Biochemist: What is the target, and where does the binder sit? These are the starting sequences.

Target: MSKGTNNLAAKHCVIWYDHHEETPLDVLEDFVAWTKREHLRSYIEIGKMLHVTRNEAQRMLDLAALPDDVTIKRMKELMYAKD

Starting nanobody: QVQLVESGGGVVQPGRSLRLSCAASGFTFDDYRMGWYRQAPGKQRELVAYIFGVTGRIRYADSVKGRFTISRDNSKNTMYLQMNSLKPEDTAVYYCARKDFSGGLELYWGQGTQVTVSS

The two are predicted to dock like this:
Amino acid sequence: MSKGTNNLAAKHCVIWYDHHEETPLDVLEDFVAWTKREHLRSYIEIGKMLHVTRNEAQRMLDLAALPDDVTIKRMKELMYAKD
Amino acid sequence: QVQLVESGGGVVQPGRSLRLSCAASGFTFDDYRMGWYRQAPGKQRELVAYIFGVTGRIRYADSVKGRFTISRDNSKNTMYLQMNSLKPEDTAVYYCARKDFSGGLELYWGQGTQVTVSS
Repeated sequence: MSKGTNNLAAKHCVIWYDHHEETPLDVLEDFVAWTKREHLRSYIEIGKMLHVTRNEAQRMLDLAALPDDVTIKRMKELMYAKD
Repeated sequence: QVQLVESGGGVVQPGRSLRLSCAASGFTFDDYRMGWYRQAPGKQRELVAYIFGVTGRIRYADSVKGRFTISRDNSKNTMYLQMNSLKPEDTAVYYCARKDFSGGLELYWGQGTQVTVSS
């Protein structure tokens, strides 16, 4: 495959420029949407991915608890992962 | 293919209203956080408002709270920004955007629509 020419991003692909304060709830809601797109439905599996208990994962995915800073970082790592 | 097309910009006097539209294709709004951003001459692009696909929760920048209203019509795959009580400081190019985490900071923007509020 030739480099790059067949893999150009869509014209509308631009670096996200977020000058607004991002809250734990913002990250959590993005993460919930991400799990649905990835077809991840097991609280046990998600708990393992986030390094939290099954019950903590359930509460966060049900929007009944907010993630702490460590969990926020982990959620972003999972969502931003390449392949 | 994902496309976002903004429309509804123009030149208006202070105190007037405009409604911006963002027509989307290639994806469903209820799967993504969507937003409006703006960029004034010589300034960085800044958030105006978000709407979240999962809950429909909305956030506004403090500078527009009470004056602007974001909304969506999922049946038309279109997002709106109702801008009331416009001020000269609202002058900017307005962009709709889809936040996506595939491979990092990937975002989809339109070409933008110019809003000019001349006093």

Structural biologist: The target is glycerate kinase, possibly just one domain. Its modelled site combines a strand around Trp16, a loop around His20, and helical surfaces carrying acidic Asp26, Glu29 and Asp30, along with Arg37, Met79 and Tyr80. All structures and outcomes here are computed, not measured, so real binding may differ. Numbering is sequential along each chain, with no antibody scheme.

Biochemist: Each candidate is compared with the parent, the best design so far. What do Y50H and T55V do together?

Structural biologist: In the binder's CDR2, Tyr50 rests against target Trp16, and Thr55 touches and hydrogen-bonds to target Glu29. The pair is predicted to destabilize the complex and is dropped. No reliable pose emerges, so losing the threonine hydroxyl is only a possible cause.

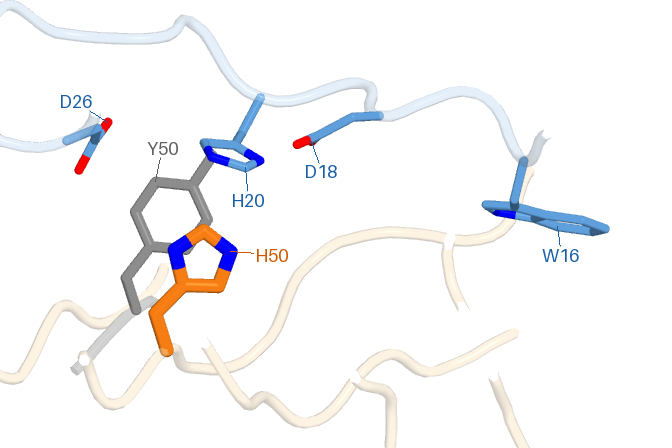
Y50H, with the old side chain gray, the new one orange, and target Trp16, Asp18, His20 and Asp26 blue. The close-ups each come from a single predicted structure, whose polar contacts are dashed; the text goes by what most predictions agree on, which may be fewer bonds.

Biochemist: What about L105P?

Structural biologist: Leu105, in CDR3, has no lasting target contact. Proline is predicted to stabilize the complex, making this the parent. Pro105 meets target Tyr80 in a shifted pose. Binder Tyr108 reaches target Cys13, and binder Trp109 gains a contact with target Trp16 as binder Tyr37 loses one. Proline's ring restricts the backbone, which may favor a loop shape that fits.

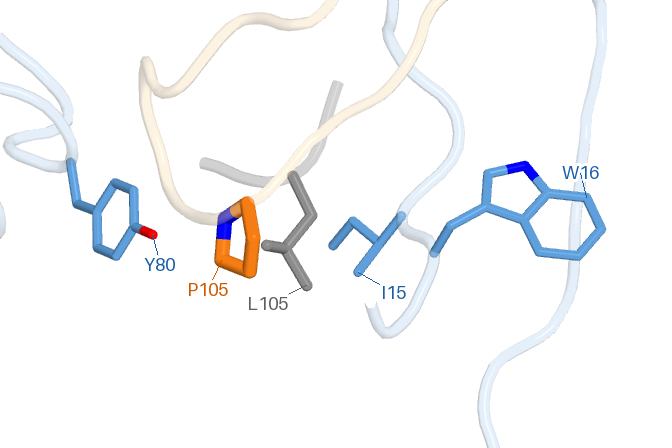
L105P with target Ile15, Trp16 and Tyr80.

Biochemist: And R59K?

Structural biologist: Arg59, in CDR2, forms a salt bridge with target Asp26 and a hydrogen bond to the target's Glu21 backbone. Predicted stability is essentially unchanged, so the parent stays. Lysine keeps the bridge and lies against target His20 and Asp26, but the backbone bond goes, as do links from binder Arg33 and Tyr50 to target Glu22 and Asp26, respectively. Gains and losses may cancel.

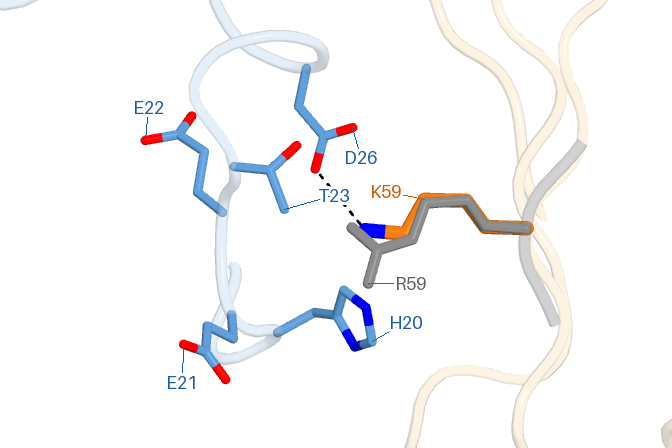
R59K with target His20, Glu21, Glu22 and Asp26.

Biochemist: What if G53S accompanies R59K?

Structural biologist: Gly53, also in CDR2, has no consistent contact, while Arg59 holds target Glu21 and Asp26. This candidate is predicted to stabilize the complex, and both mutations carry forward. Ser53 grazes target Ala33, and Lys59 keeps both partners while adding a hydrogen bond to target His20. The binder shifts, gaining backbone hydrogen bonds with target Glu29 and Arg37. Since R59K alone is neutral, serine probably matters, perhaps by shaping the loop in concert with lysine.

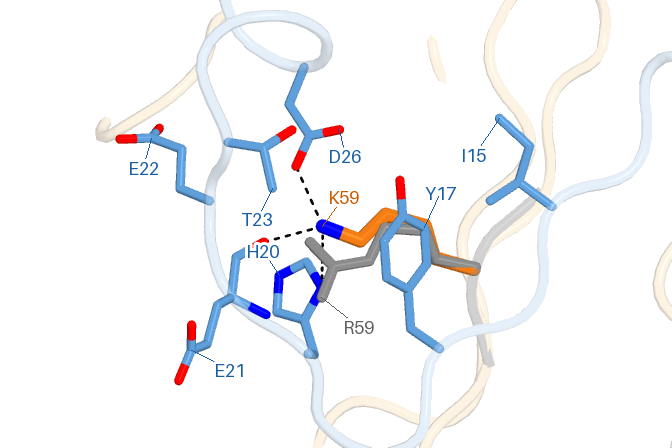
R59K with target His20, Glu21 and Asp26, the old binder overlaid on the new pose.

Biochemist: How does L107M fare?

Structural biologist: Leu107, in CDR3, makes no steady contact here. Methionine is predicted to destabilize the complex, so leucine stays. Met107 finds no partner either, but the pose moves: binder Asp100 loses its bond to target Arg37, and binder Ser102 leaves target Glu22 and Asp26. The effect seems indirect.

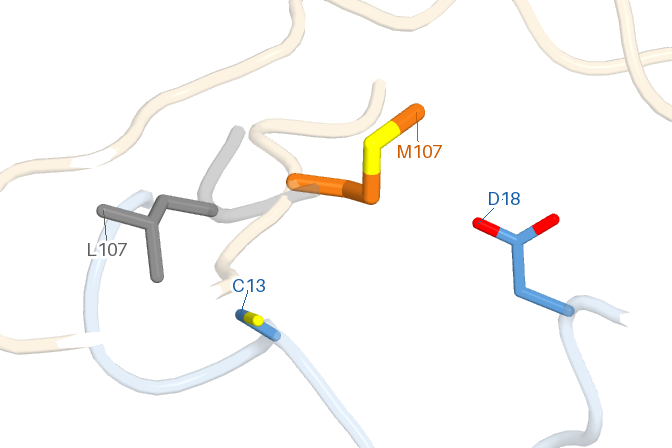
L107M with target Cys13 and Asp18, the old binder overlaid on the new pose.

Biochemist: What happens with Y32V?

Structural biologist: Tyr32, in CDR1, lies against target Arg37. A large destabilization is predicted, and the parent stands. Valine loses that contact, binder Asp31 also lets go of Arg37, and the shift brings binder Arg98 near that like charge. A broad aromatic ring probably supports arginine in a way that short valine cannot.

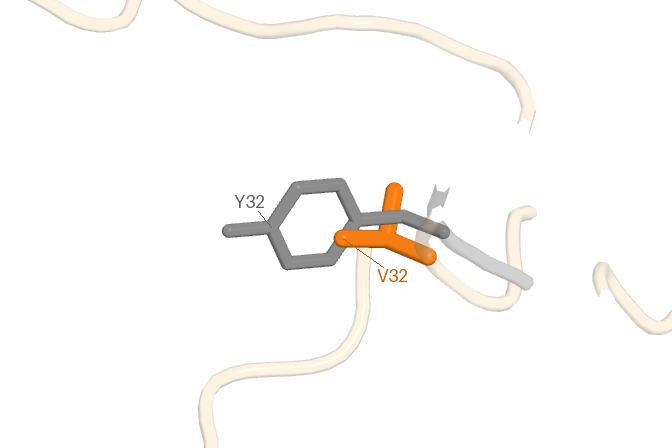
Y32V, the old binder overlaid on the new pose, with no target residue close enough to draw.

Biochemist: And Y50H with G56Y?

Structural biologist: Binder Tyr50 now touches target His20, while Gly56 in CDR2 has no regular partner. The complex is predicted to be about as stable as before, and neither mutation is kept. Neither new side chain engages the target. This tolerance suggests T55V as the earlier liability, although the parents differ and neither pair isolates it.

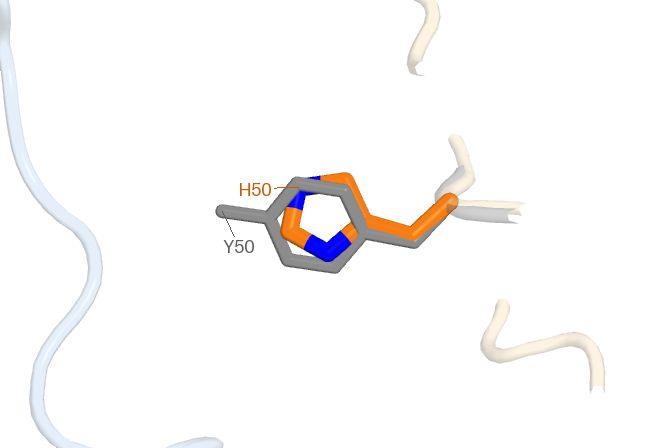
Y50H, the old binder overlaid on the new pose, with no target residue near enough to show.

Biochemist: What about D31G and F101Y?

Structural biologist: Asp31, in CDR1, touches target Arg37 and bonds to it through the backbone. Phe101, in CDR3, sits against target Met79 and Tyr80. Together the mutations are predicted to stabilize the complex, giving a new parent. Gly31 keeps the backbone bond. Tyr101 retains the ring's contacts, reaches target Lys76 and hydrogen-bonds to target Asp30, while binder Tyr32 gains a bond to Arg37. Tyrosine plausibly suits a hydrophobic patch with an acidic rim.

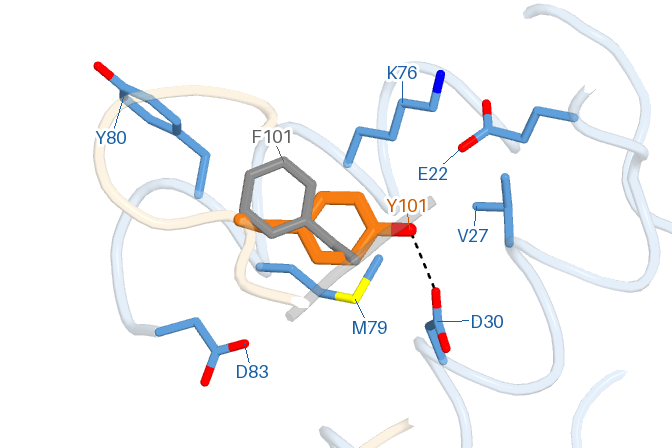
F101Y with target Asp30, Lys76, Met79 and Tyr80, the old binder overlaid on the new pose.

Biochemist: How do F52Y and E106D compare?

Structural biologist: Phe52, in CDR2, lies across target Asp26 and Glu29, and Glu106, in CDR3, touches target Ser2 and Lys3. The pair is predicted to destabilize the complex strongly and is discarded. Tyr52 adds a hydrogen bond to Asp26, while the shorter Asp106 only brushes target His12. Burying a hydroxyl or losing reach could each be responsible.

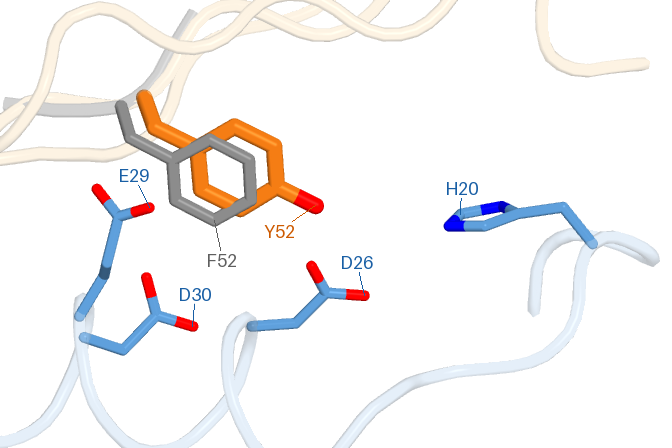
F52Y with target His20, Asp26, Glu29 and Asp30.

Biochemist: And F52H with L107N?

Structural biologist: Phe52 has those same contacts, and binder Leu107 now grazes target Cys13. The prediction is a less stable complex, so the parent remains. His52 also bonds to target Asp26, and Asn107 skims target Tyr17 and Asp18. However, binder Lys59 loses its salt bridge and binder Arg45 leaves target Trp16. The new bond may not repay those losses, though neither mutation can be blamed alone.

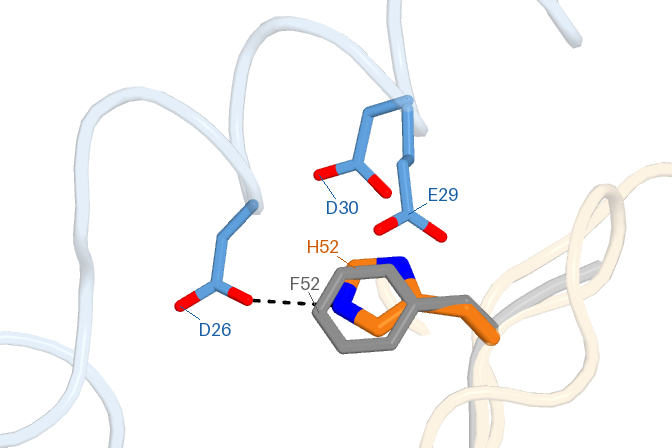
F52H with target Asp26, Glu29 and Asp30.

Biochemist: What does S53I do?

Structural biologist: Binder Ser53 only just reaches target Ala33. Isoleucine is predicted to destabilize the complex greatly and is not kept. It makes no lasting contact, and binder Tyr32 loses its bond to target Arg37. The contacts hardly explain so large an effect; perhaps a branched side chain strains the loop.

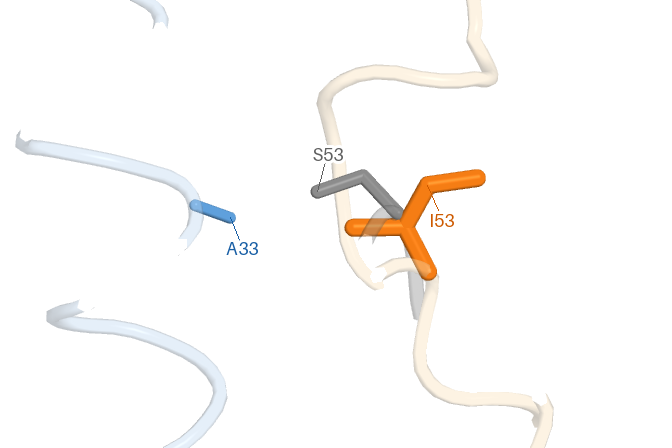
S53I with target Ala33.

Biochemist: What about S53R with Y108F?

Structural biologist: Ser53 grazes target Ala33, and Tyr108, in CDR3, grazes target Asn6. Marked destabilization is predicted, leaving the parent in place. Arg53 presses against Ala33 and Phe108 still brushes Asn6, but the shifted binder loses a bond to target Arg37 and a contact with target Trp16. Given S53I, bulk at position 53 is the likelier cause.

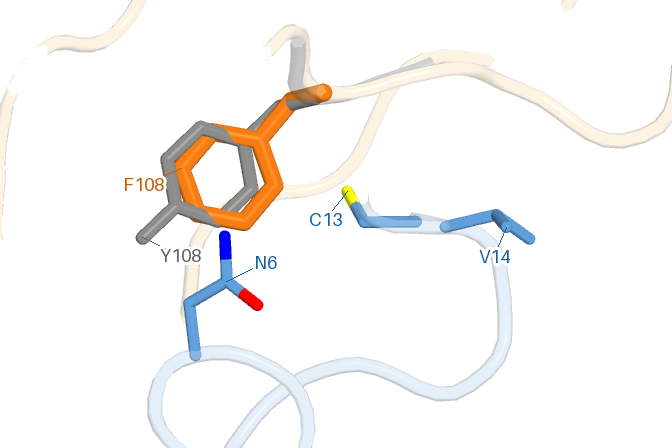
Y108F with target Asn6, Cys13 and Val14, the old binder overlaid on the new pose.

Biochemist: How does Y32V behave in this parent?

Structural biologist: Here binder Tyr32 both touches and hydrogen-bonds to target Arg37. Valine is again predicted to destabilize the complex severely, so tyrosine stays. Valine scarcely reaches Arg37, supporting the idea that this position needs the ring's size.

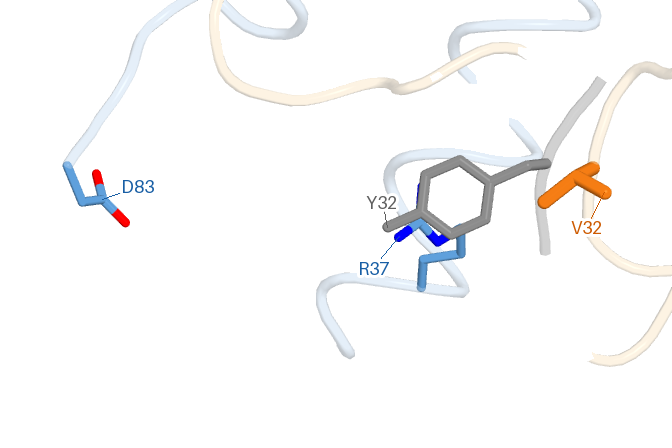
Y32V with target Arg37 and Asp83.

Biochemist: And the reversal, Y101F?

Structural biologist: Binder Tyr101 bonds to target Asp30 and touches Lys76, Met79 and Tyr80. Removing its hydroxyl is predicted to destabilize the complex, and tyrosine is retained. Phenylalanine keeps most of the packing but loses the bond and Lys76. This isolates position 101 and suggests that the hydroxyl contributes to the earlier gain.

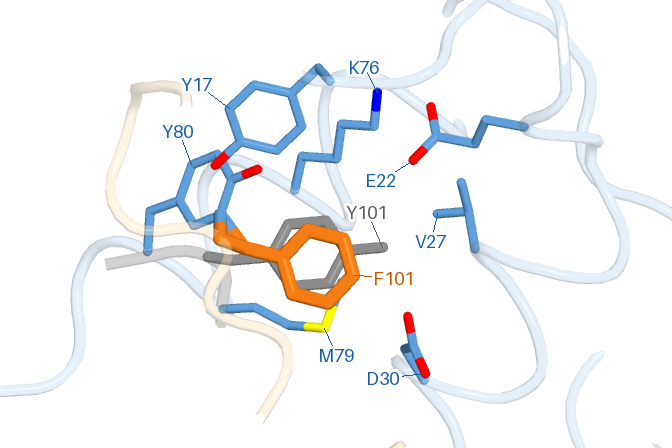
Y101F with target Asp30, Lys76, Met79 and Tyr80.

Biochemist: What follows from S102D?

Structural biologist: Ser102, in CDR3, touches target Asp83 and bonds to its backbone. Aspartate is predicted to destabilize the complex and is rejected. It loses Asp83 and merely skims target Tyr80, possibly because the two negative charges repel.

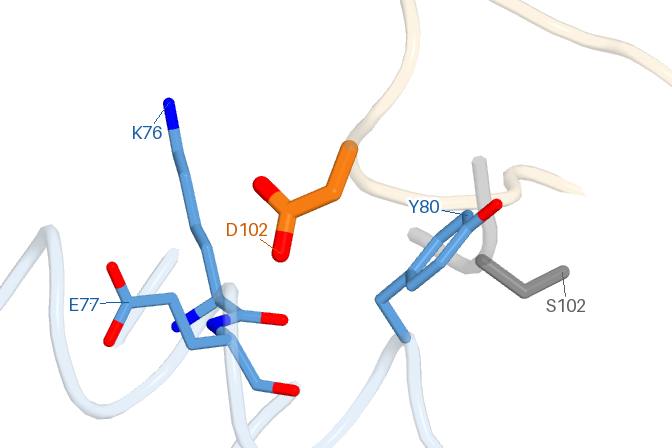
S102D with target Lys76, Glu77 and Tyr80, the old binder overlaid on the new pose.

Biochemist: And D30S with Y50L?

Structural biologist: The binder's Asp30, in CDR1, has no steady contact, and its Tyr50 now only brushes target Asp18. This candidate is predicted to stabilize the complex, and both mutations are kept. Ser30 stays unengaged, while Leu50 settles against target His20. In the shifted pose, binder Arg33 and Tyr37 bond to target His20 and Asp18, respectively, and binder Leu107 pairs backbones with target Trp16, although binder Tyr32 loses its hydrogen bond. Smaller leucine may let the surfaces fit more closely, but serine could contribute too.

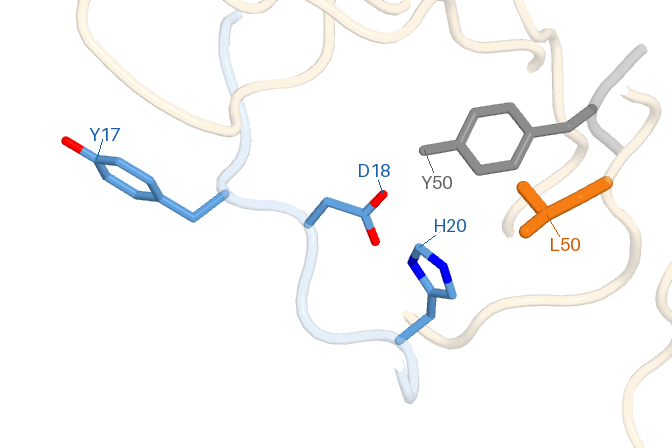
Y50L with target Tyr17, Asp18 and His20.

Biochemist: Which design is best overall?

Structural biologist: That candidate, carrying D30S, D31G, Y50L, G53S, R59K, F101Y and L105P. Its complex is predicted to be far more stable than the starting one, with moderate confidence in the interface.

Final nanobody: QVQLVESGGGVVQPGRSLRLSCAASGFTFSGYRMGWYRQAPGKQRELVALIFSVTGRIKYADSVKGRFTISRDNSKNTMYLQMNSLKPEDTAVYYCARKDYSGGPELYWGQGTQVTVSS

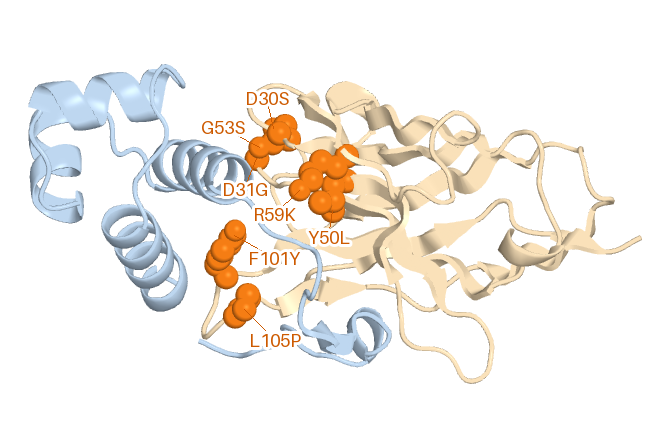
The whole final complex, with the target pale blue, the binder pale orange, and side chains that differ from the start as orange spheres.

Biochemist: So what does this target want from a binder?

Structural biologist: The predictions favor tyrosine at binder position 32 against target Arg37, and at 101 between target Asp30, Met79 and Tyr80. Positive binder residues Arg33, Arg57, Lys59 and Lys99 complement the target's Asp18, Asp26, Glu29 and Asp30, with binder Phe52 and Thr55 also covering Glu29. Proline suits binder position 105 beside target Tyr80, while binder residues 107 to 109 meet the target strand through hydrophobic packing and backbone bonds. Small serine is favored at binder position 53 and, less certainly, leucine at 50.

In the binder, they disfavor valine at 32, bulk at 53, losing the hydroxyl at 101, aspartate at 102 and methionine at 107. Polar rings at 52 also look unpromising despite their added hydrogen bond, although that evidence comes only from paired mutations.